Sequence changes in a minibinder against a Nocardia vinacea oxidoreductase

The starting design is a 63-residue minibinder modelled against an LLM class flavin-dependent oxidoreductase from Nocardia vinacea, or possibly one domain of it.

Target sequence: MTVDGFPGSRCPGPLWLQAPVQRPHPPIWIGGNGPAALRRVVQHGDGWMPIIARADMAAAMRTKAIENPDQFGDGVSALRRRLAAAGRDPDAVDVQVVCPHLDFADAGTVRTALDCLDDLEKRGAAWAVVHVDGSSPEAAVNFVRMFGQVVIAER

Starting design: MESFLERLLKALREATKSKKNVRISGTPVSPTELEIEIEIEGGMKPKLYIFVPEETFLKALSS

Folding the sequences together gives this model.
Amino acid sequence: MTVDGFPGSRCPGPLWLQAPVQRPHPPIWIGGNGPAALRRVVQHGDGWMPIIARADMAAAMRTKAIENPDQFGDGVSALRRRLAAAGRDPDAVDVQVVCPHLDFADAGTVRTALDCLDDLEKRGAAWAVVHVDGSSPEAAVNFVRMFGQVVIAER
Amino acid sequence: MESFLERLLKALREATKSKKNVRISGTPVSPTELEIEIEIEGGMKPKLYIFVPEETFLKALSS
Repeated sequence: MTVDGFPGSRCPGPLWLQAPVQRPHPPIWIGGNGPAALRRVVQHGDGWMPIIARADMAAAMRTKAIENPDQFGDGVSALRRRLAAAGRDPDAVDVQVVCPHLDFADAGTVRTALDCLDDLEKRGAAWAVVHVDGSSPEAAVNFVRMFGQVVIAER
Repeated sequence: MESFLERLLKALREATKSKKNVRISGTPVSPTELEIEIEIEGGMKPKLYIFVPEETFLKALSS
């Protein structure tokens, strides 16, 4: 492995990126649904970020289709079997999904997203990434407030 | 002076104060990216991702 601004050395680089005191090294997260992506997860990964999308969108993204929670669950089961076969703890890899679109002005989108996340959780999702409306600082604060009220406090 | 991340965390903590055993932490993961992790008792953990372009962030500081 090439040492280039590595935290254990005094070599310069962006100091905030290189200093071990300021932040831990991030876990290795690997995206994609196909056999090559899964091999990389088994060999190097701490996390897996499958893409859940209809087949036409998956083809546009050049990945194997995972279109629904059942197929997602099959993917998680396959990953866990591959981890075990490689001598790794099947729980060593966290599975992260993307939360469906949340529009707090449209209660239907919120209900649909939360039902989907419940289905994915039952099938092994440990984390859900929620893309906050960052169009302005005020929009971001409002989104986070609404998420806290509707998704966290009311559930 | 209250940072943008601190504003987000404050709003989230106030919104969730009625729910017990909620742990909230935030991290600037790059100059334009913030992450907020919400740890709740049981279940899937939300990870809020906020992309803050430098231009938007600078306007917020100057207002």

The binder's third strand pairs with a target strand through backbone hydrogen bonds from Lys45, Lys47 and Tyr49, and the preceding loop places Met44 beside the target's Glu121 and Trp127. The binder's first helix lies along the target helix that carries Pro137, Val144, Phe147 and Ile152. In what follows, residues numbered up to 63 belong to the binder and higher numbers to the target.

All structures and outcomes are computed, and none has experimental confirmation. Each step is compared with the parent sequence, the best design up to that point.

1. When F4L, L12M and L48A are introduced, predicted binding declines sharply, and the starting design remains the parent. Leu4 and Met12 keep their predecessors' helix contacts, but Ala48, on the third strand, no longer reaches the target's Val130. The backbone bond from Tyr49 to Val132 also disappears. A cavity beside the paired strands is a plausible cause, although no change is tested alone.

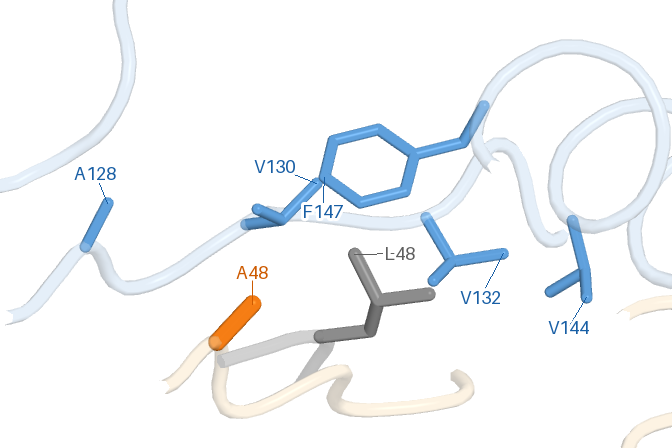
L48A near the target's Val130 and Phe147, with the old side chain gray, the new one orange and target residues blue. In every panel, a dashed line is a polar contact in that particular model; only those that persist from model to model count as bonds in the text.

2. The combination of M44R, Y49E and I50V is predicted to bind more loosely than the parent sequence and is discarded. Arg44 trades methionine's broad nonpolar contact for salt bridges to the target's Asp118 and Glu121, close to the like charge of Arg155. Glu49 and Val50 maintain their strand contacts. The binder also shifts, making the loss hard to assign.

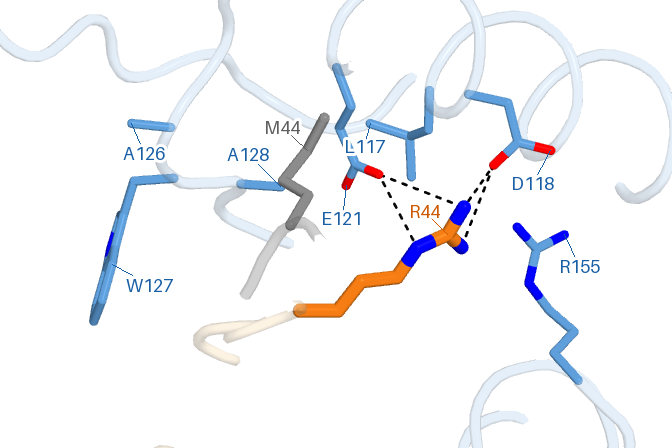
M44R with the target's Asp118, Glu121 and Arg155.

3. If the binder takes on P46Y and Y49E, its engagement with the target is expected to be enhanced, and both changes are carried forward. Pro46 touches only Phe147, whereas tyrosine also reaches Ala128, Val151 and Ile152 and hydrogen-bonds to Arg155. Glu49 retains the strand pairing and adds contact with Val129. An aromatic ring with a polar tip seems suited to the site at 46, but the two contributions cannot be separated.

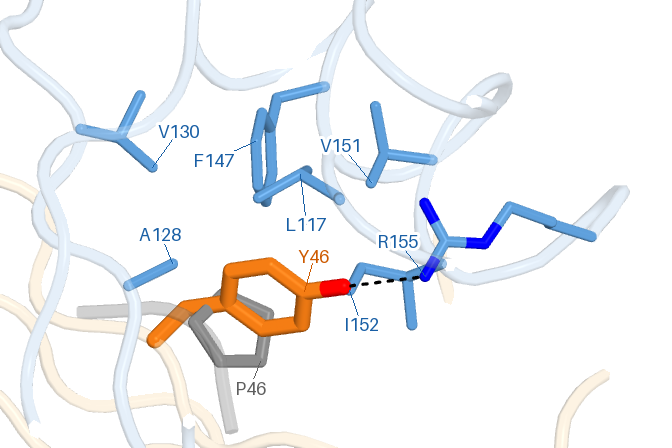
P46Y with the target's Phe147, Val151, Ile152 and Arg155.

4. Once F4W, K47V and L48V are made, the modelled interaction is preserved, and the parent sequence stands. Trp4 exchanges contact with Ala140 for Gly134. Val47 loses the hydrogen bond to Gln96 but keeps its backbone pairing, while Val48 only grazes the nonpolar surface beneath it. New backbone bonds from the binder's Phe51 may compensate.

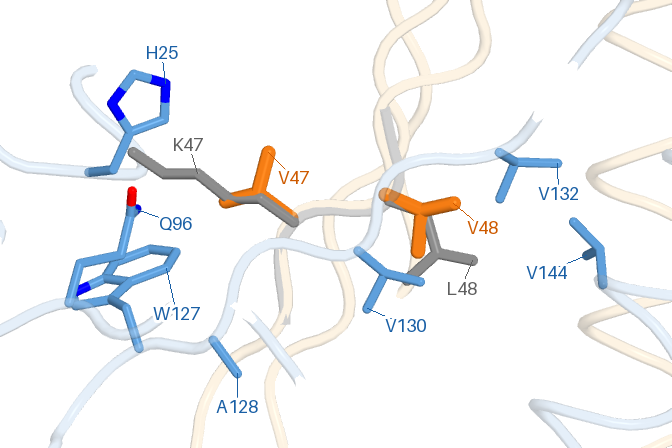
K47V and L48V with the target's Gln96, Trp127 and Val130.

5. There is reason to expect that E37V and M44F make binding neither stronger nor weaker, and they are not retained. Val37, on the second strand, meets the target's Trp127 as glutamate does. Phe44 extends the loop's contact to Ala126 and Ala128, with no evident benefit.

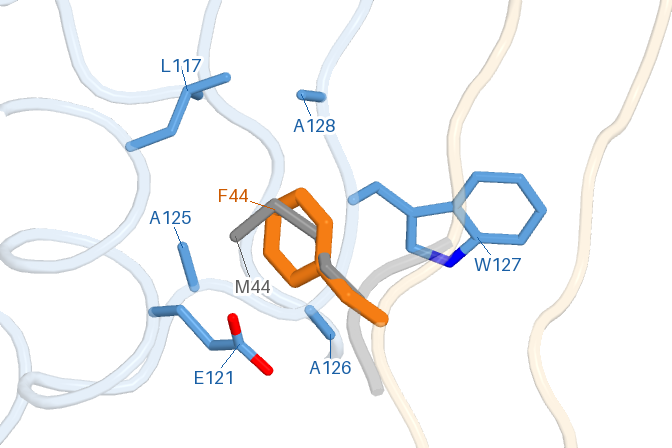
M44F with the target's Glu121, Ala126, Trp127 and Ala128.

6. When F4M, R7L and L12R enter the first helix, predicted binding falls steeply, and the variant is discarded. Met4 and Arg12 make no lasting target contact, and Leu7 meets Arg145 in place of Val141. The binder moves, pulling Leu8 off Ala140, Val141 and Val144. A charge at position 12, where leucine covers Val144, may disrupt this hydrophobic face.

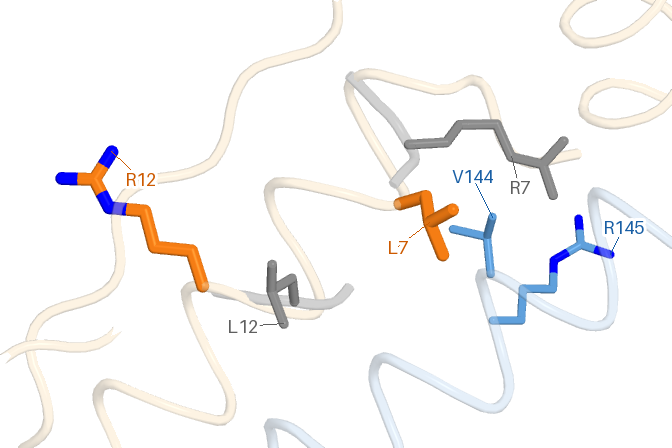
L12R and R7L near the target's Val144 and Arg145, with the old binder laid onto the new pose.

7. A variant with F4K, L12M and M44K is probably indistinguishable in predicted binding from the parent sequence, which is kept. Lys4 leaves the target, suggesting that the ring at this position is dispensable, while Met12 maintains nonpolar contact with Val144. Lys44 forms a salt bridge with Glu121 near Arg155, so positive charge there is unlikely by itself to explain step 2.

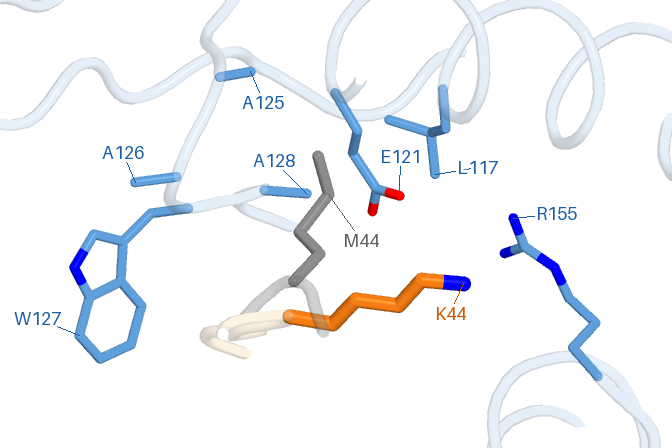
M44K with the target's Glu121 and Arg155.

8. If the binder takes on K45W and Y46V, its engagement is expected to be preserved, and the parent sequence stays. Trp45 reproduces lysine's backbone bonds and contact with Trp127. Val46 keeps only Phe147 and loses the bond to Arg155. The contacts do not explain this tolerance, which cautions against crediting tyrosine alone for step 3.

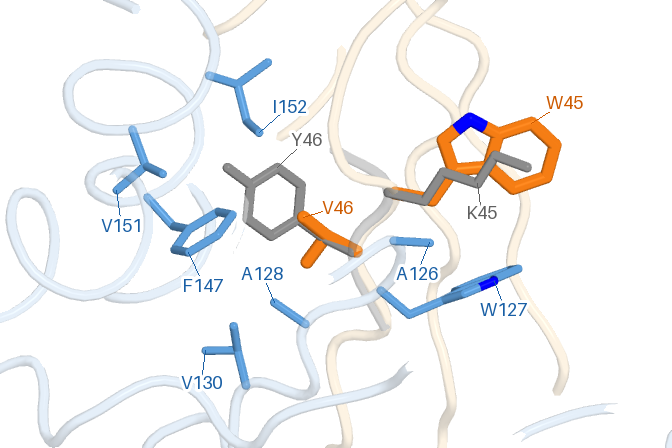
Y46V and K45W with the target's Trp127, Phe147 and Ile152.

9. Once I50Y and F51T are made, the computed interaction is essentially unaltered, and neither change is adopted. At the end of the third strand, Tyr50 reaches beyond Val132 to Gly134 and Ala140, while Thr51 gives up a marginal contact with Gly134. This region appears to have room for a larger residue at 50.

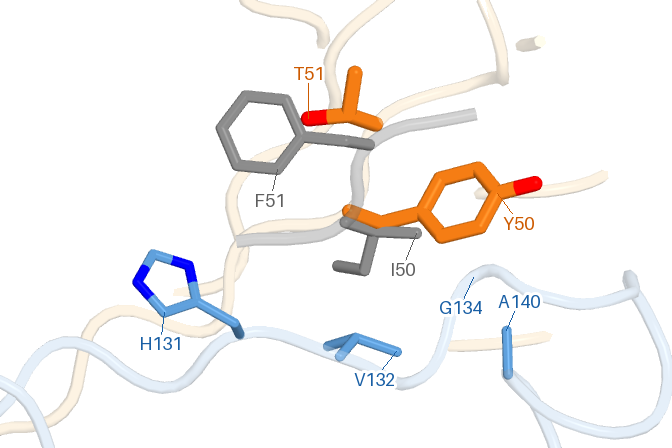
I50Y and F51T with the target's Val132, Gly134 and Ala140.

10. There is reason to expect that A15S, L48Y and E49K make binding weaker, so they are discarded. Ser15 only brushes the target helix against which alanine sits closely. Lys49 keeps glutamate's contacts and Tyr48 adds Val144, but the binder shifts, and its Val22 and Ile38 leave Ile152. Excess bulk at 48 or polarity at 15 could be responsible.

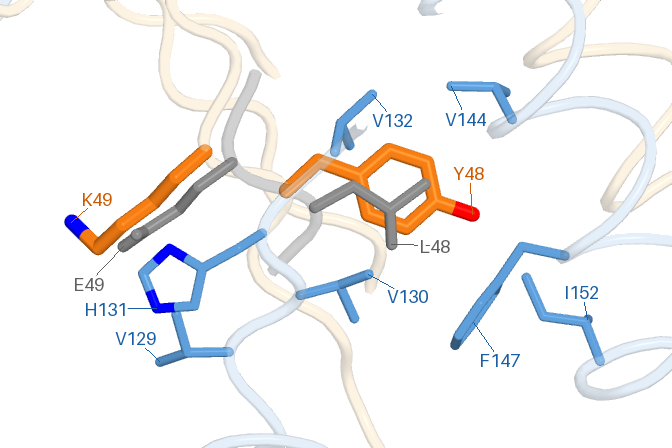
L48Y and E49K with the target's Val129, Val130, Val144 and Phe147.

11. When K19S, I38V and E39K are introduced, predicted binding holds steady, and the parent sequence is kept. In the loop after the first helix, Ser19 loses lysine's hydrogen bonds to the backbone of Ile152 and Arg155. On the second strand, Val38 loses Phe147, while Lys39 settles against Trp127. The lost contacts may be minor or offset by this gain.

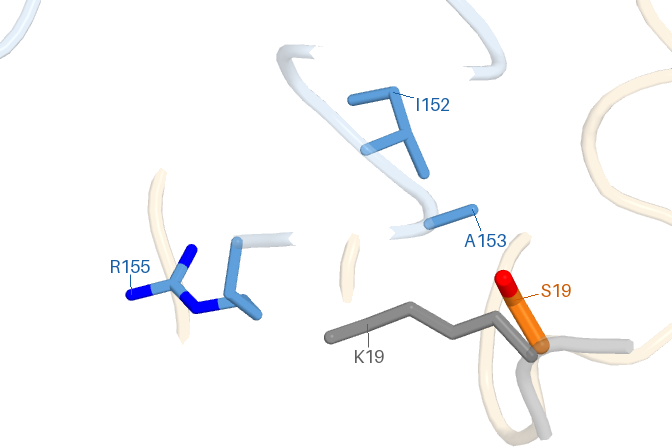
K19S with the target's Ile152, Ala153 and Arg155.

12. The combination of E39R, E49A and V52H is predicted to bind more tightly and becomes the parent sequence. Arg39 rests against Trp127, which glutamate scarcely reaches, and His52 gives its loop a contact with Gly134. Ala49 loses Val129 but keeps its backbone bonds, and Phe51 extends the pairing to Gly134. Arginine pairs well with aromatic rings, which may contribute, but no change is isolated.

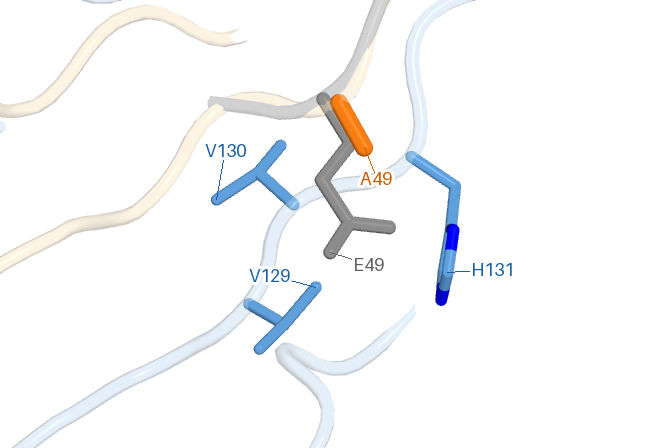
E49A with the target's Val129, Val130 and His131.

13. If the binder takes on M44L, A49E and I50V, its engagement is expected to be unchanged, and the parent sequence stands. Leu44 broadens the loop's contact to Leu117, Ala126 and Ala128, and Val50 still meets Val132. Restored Glu49 touches Val129 and His131, and its tolerance suggests that alanine is not central to the gain in step 12.

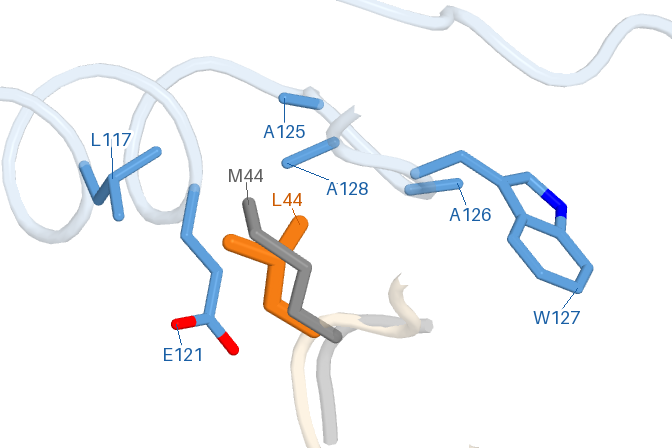
M44L with the target's Leu117, Glu121, Ala126 and Ala128.

14. Once E37V, A49E and A60I are made, the predicted interaction is preserved, and none is carried forward. Val37 keeps the contact with Trp127, and Glu49 gains Val129 as the binder's Lys47 loses it. Position 60, in the second helix, has no stable target contact with either side chain.

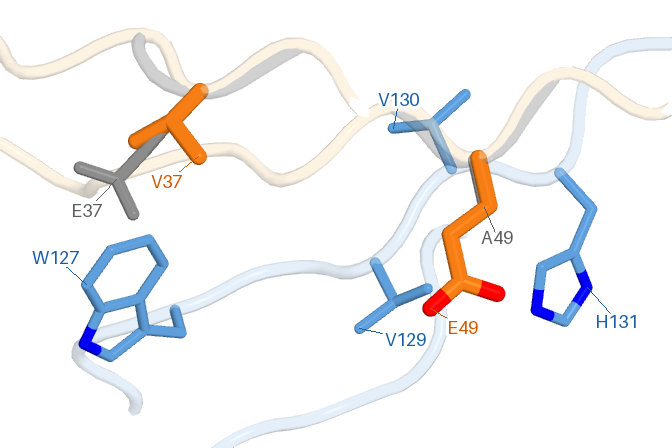
A49E and E37V with the target's Trp127, Val129 and His131.

15. There is reason to expect that F4L and F51P leave binding much as it is, and the parent sequence remains. Leu4 retains Pro137 but loses Gly134 and Ala140. Pro51, which lacks an amide hydrogen, touches Gly134 but forfeits the backbone bonds to it and Val132. This end of the strand pairing therefore seems dispensable.

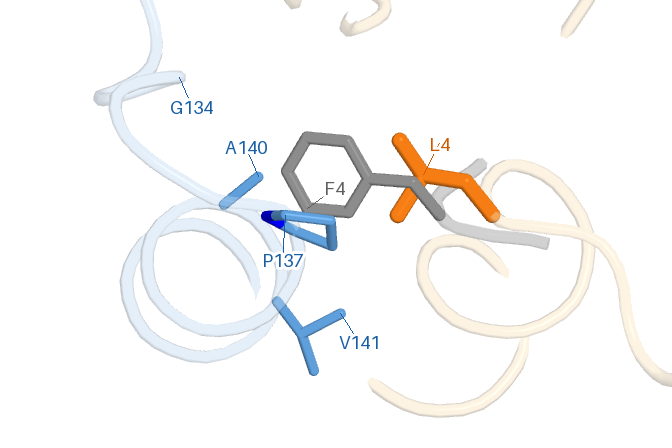
F4L with the target's Gly134, Pro137 and Ala140.

16. When F4Y, L8E and A11R are introduced into the first helix, predicted binding declines sharply, and the variant is discarded. Tyr4 loses the target, and Glu8 only skims Val141 and Val144, which leucine covers. Arg11 touches Val141 but approaches the like charge of Arg145. Since position 4 tolerates lost contact in step 7, the new charges are the likelier causes.

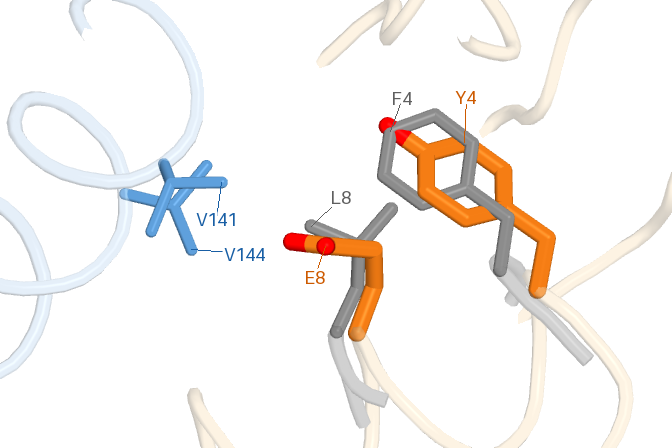
L8E and F4Y near the target's Val141 and Val144, with the old binder laid onto the new pose.

17. A variant with M44L and P53S is probably indistinguishable in predicted binding from the parent sequence and is not adopted. Leu44 again spreads over the surface around Glu121 and Trp127, while Ser53 loosens proline's contact with Ser135. Neither loop position appears very demanding.

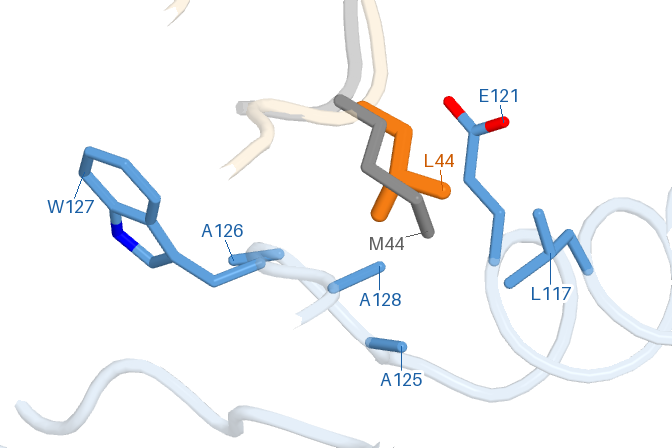
M44L with the target's Leu117, Glu121 and Trp127.

18. If the binder takes on F4L and A49E, its engagement is expected to be preserved, and the parent sequence is kept. Leu4 again touches only Pro137, and Glu49 adds Val129 and His131 without altering its backbone bonds. At position 49, the backbone seems to matter more than the side chain.

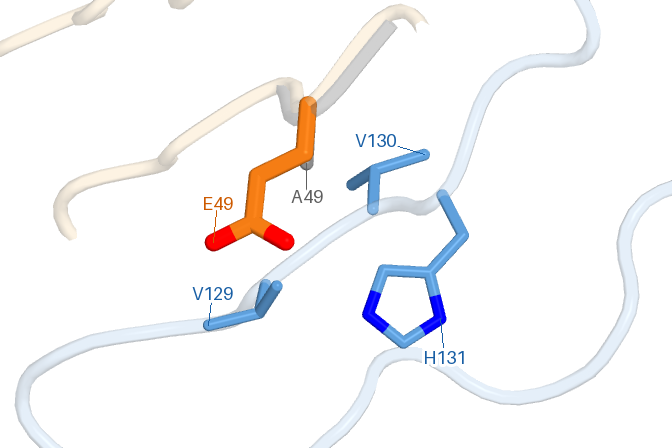
A49E with the target's Val129, Val130 and His131.

The best design overall comes from step 12 and carries E39R, P46Y, Y49A and V52H. It has a confidently modelled interface and is predicted to bind better than the starting design.

Final design: MESFLERLLKALREATKSKKNVRISGTPVSPTELEIEIRIEGGMKYKLAIFHPEETFLKALSS

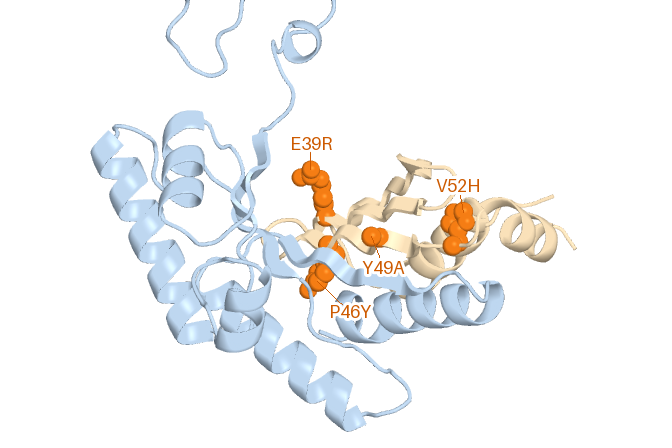
The final complex, with the target pale blue, the binder pale orange and side chains that differ from the start as orange spheres.

Against this target, the predictions favor backbone pairing from binder positions 45, 47 and 49, where varied side chains are accepted, beside a hydrophobic face that covers the target's Val130, Val141, Val144 and Phe147. That face is best served by leucine at 8, leucine or methionine at 12, alanine at 15 and a medium aliphatic residue at 48. Tyrosine at 46, arginine at 39 and histidine at 52 accompany the predicted gains, though none is shown to be essential. Positions 4, 37, 44 and 50 are permissive, and extra contacts at 44 and 50 bring no clear advantage. The changes to avoid, all inferred from combined variants, are charge at 8 or 12, positive charge at 11 near the target's Arg145, serine at 15, and a residue at 48 as small as alanine or as bulky as tyrosine.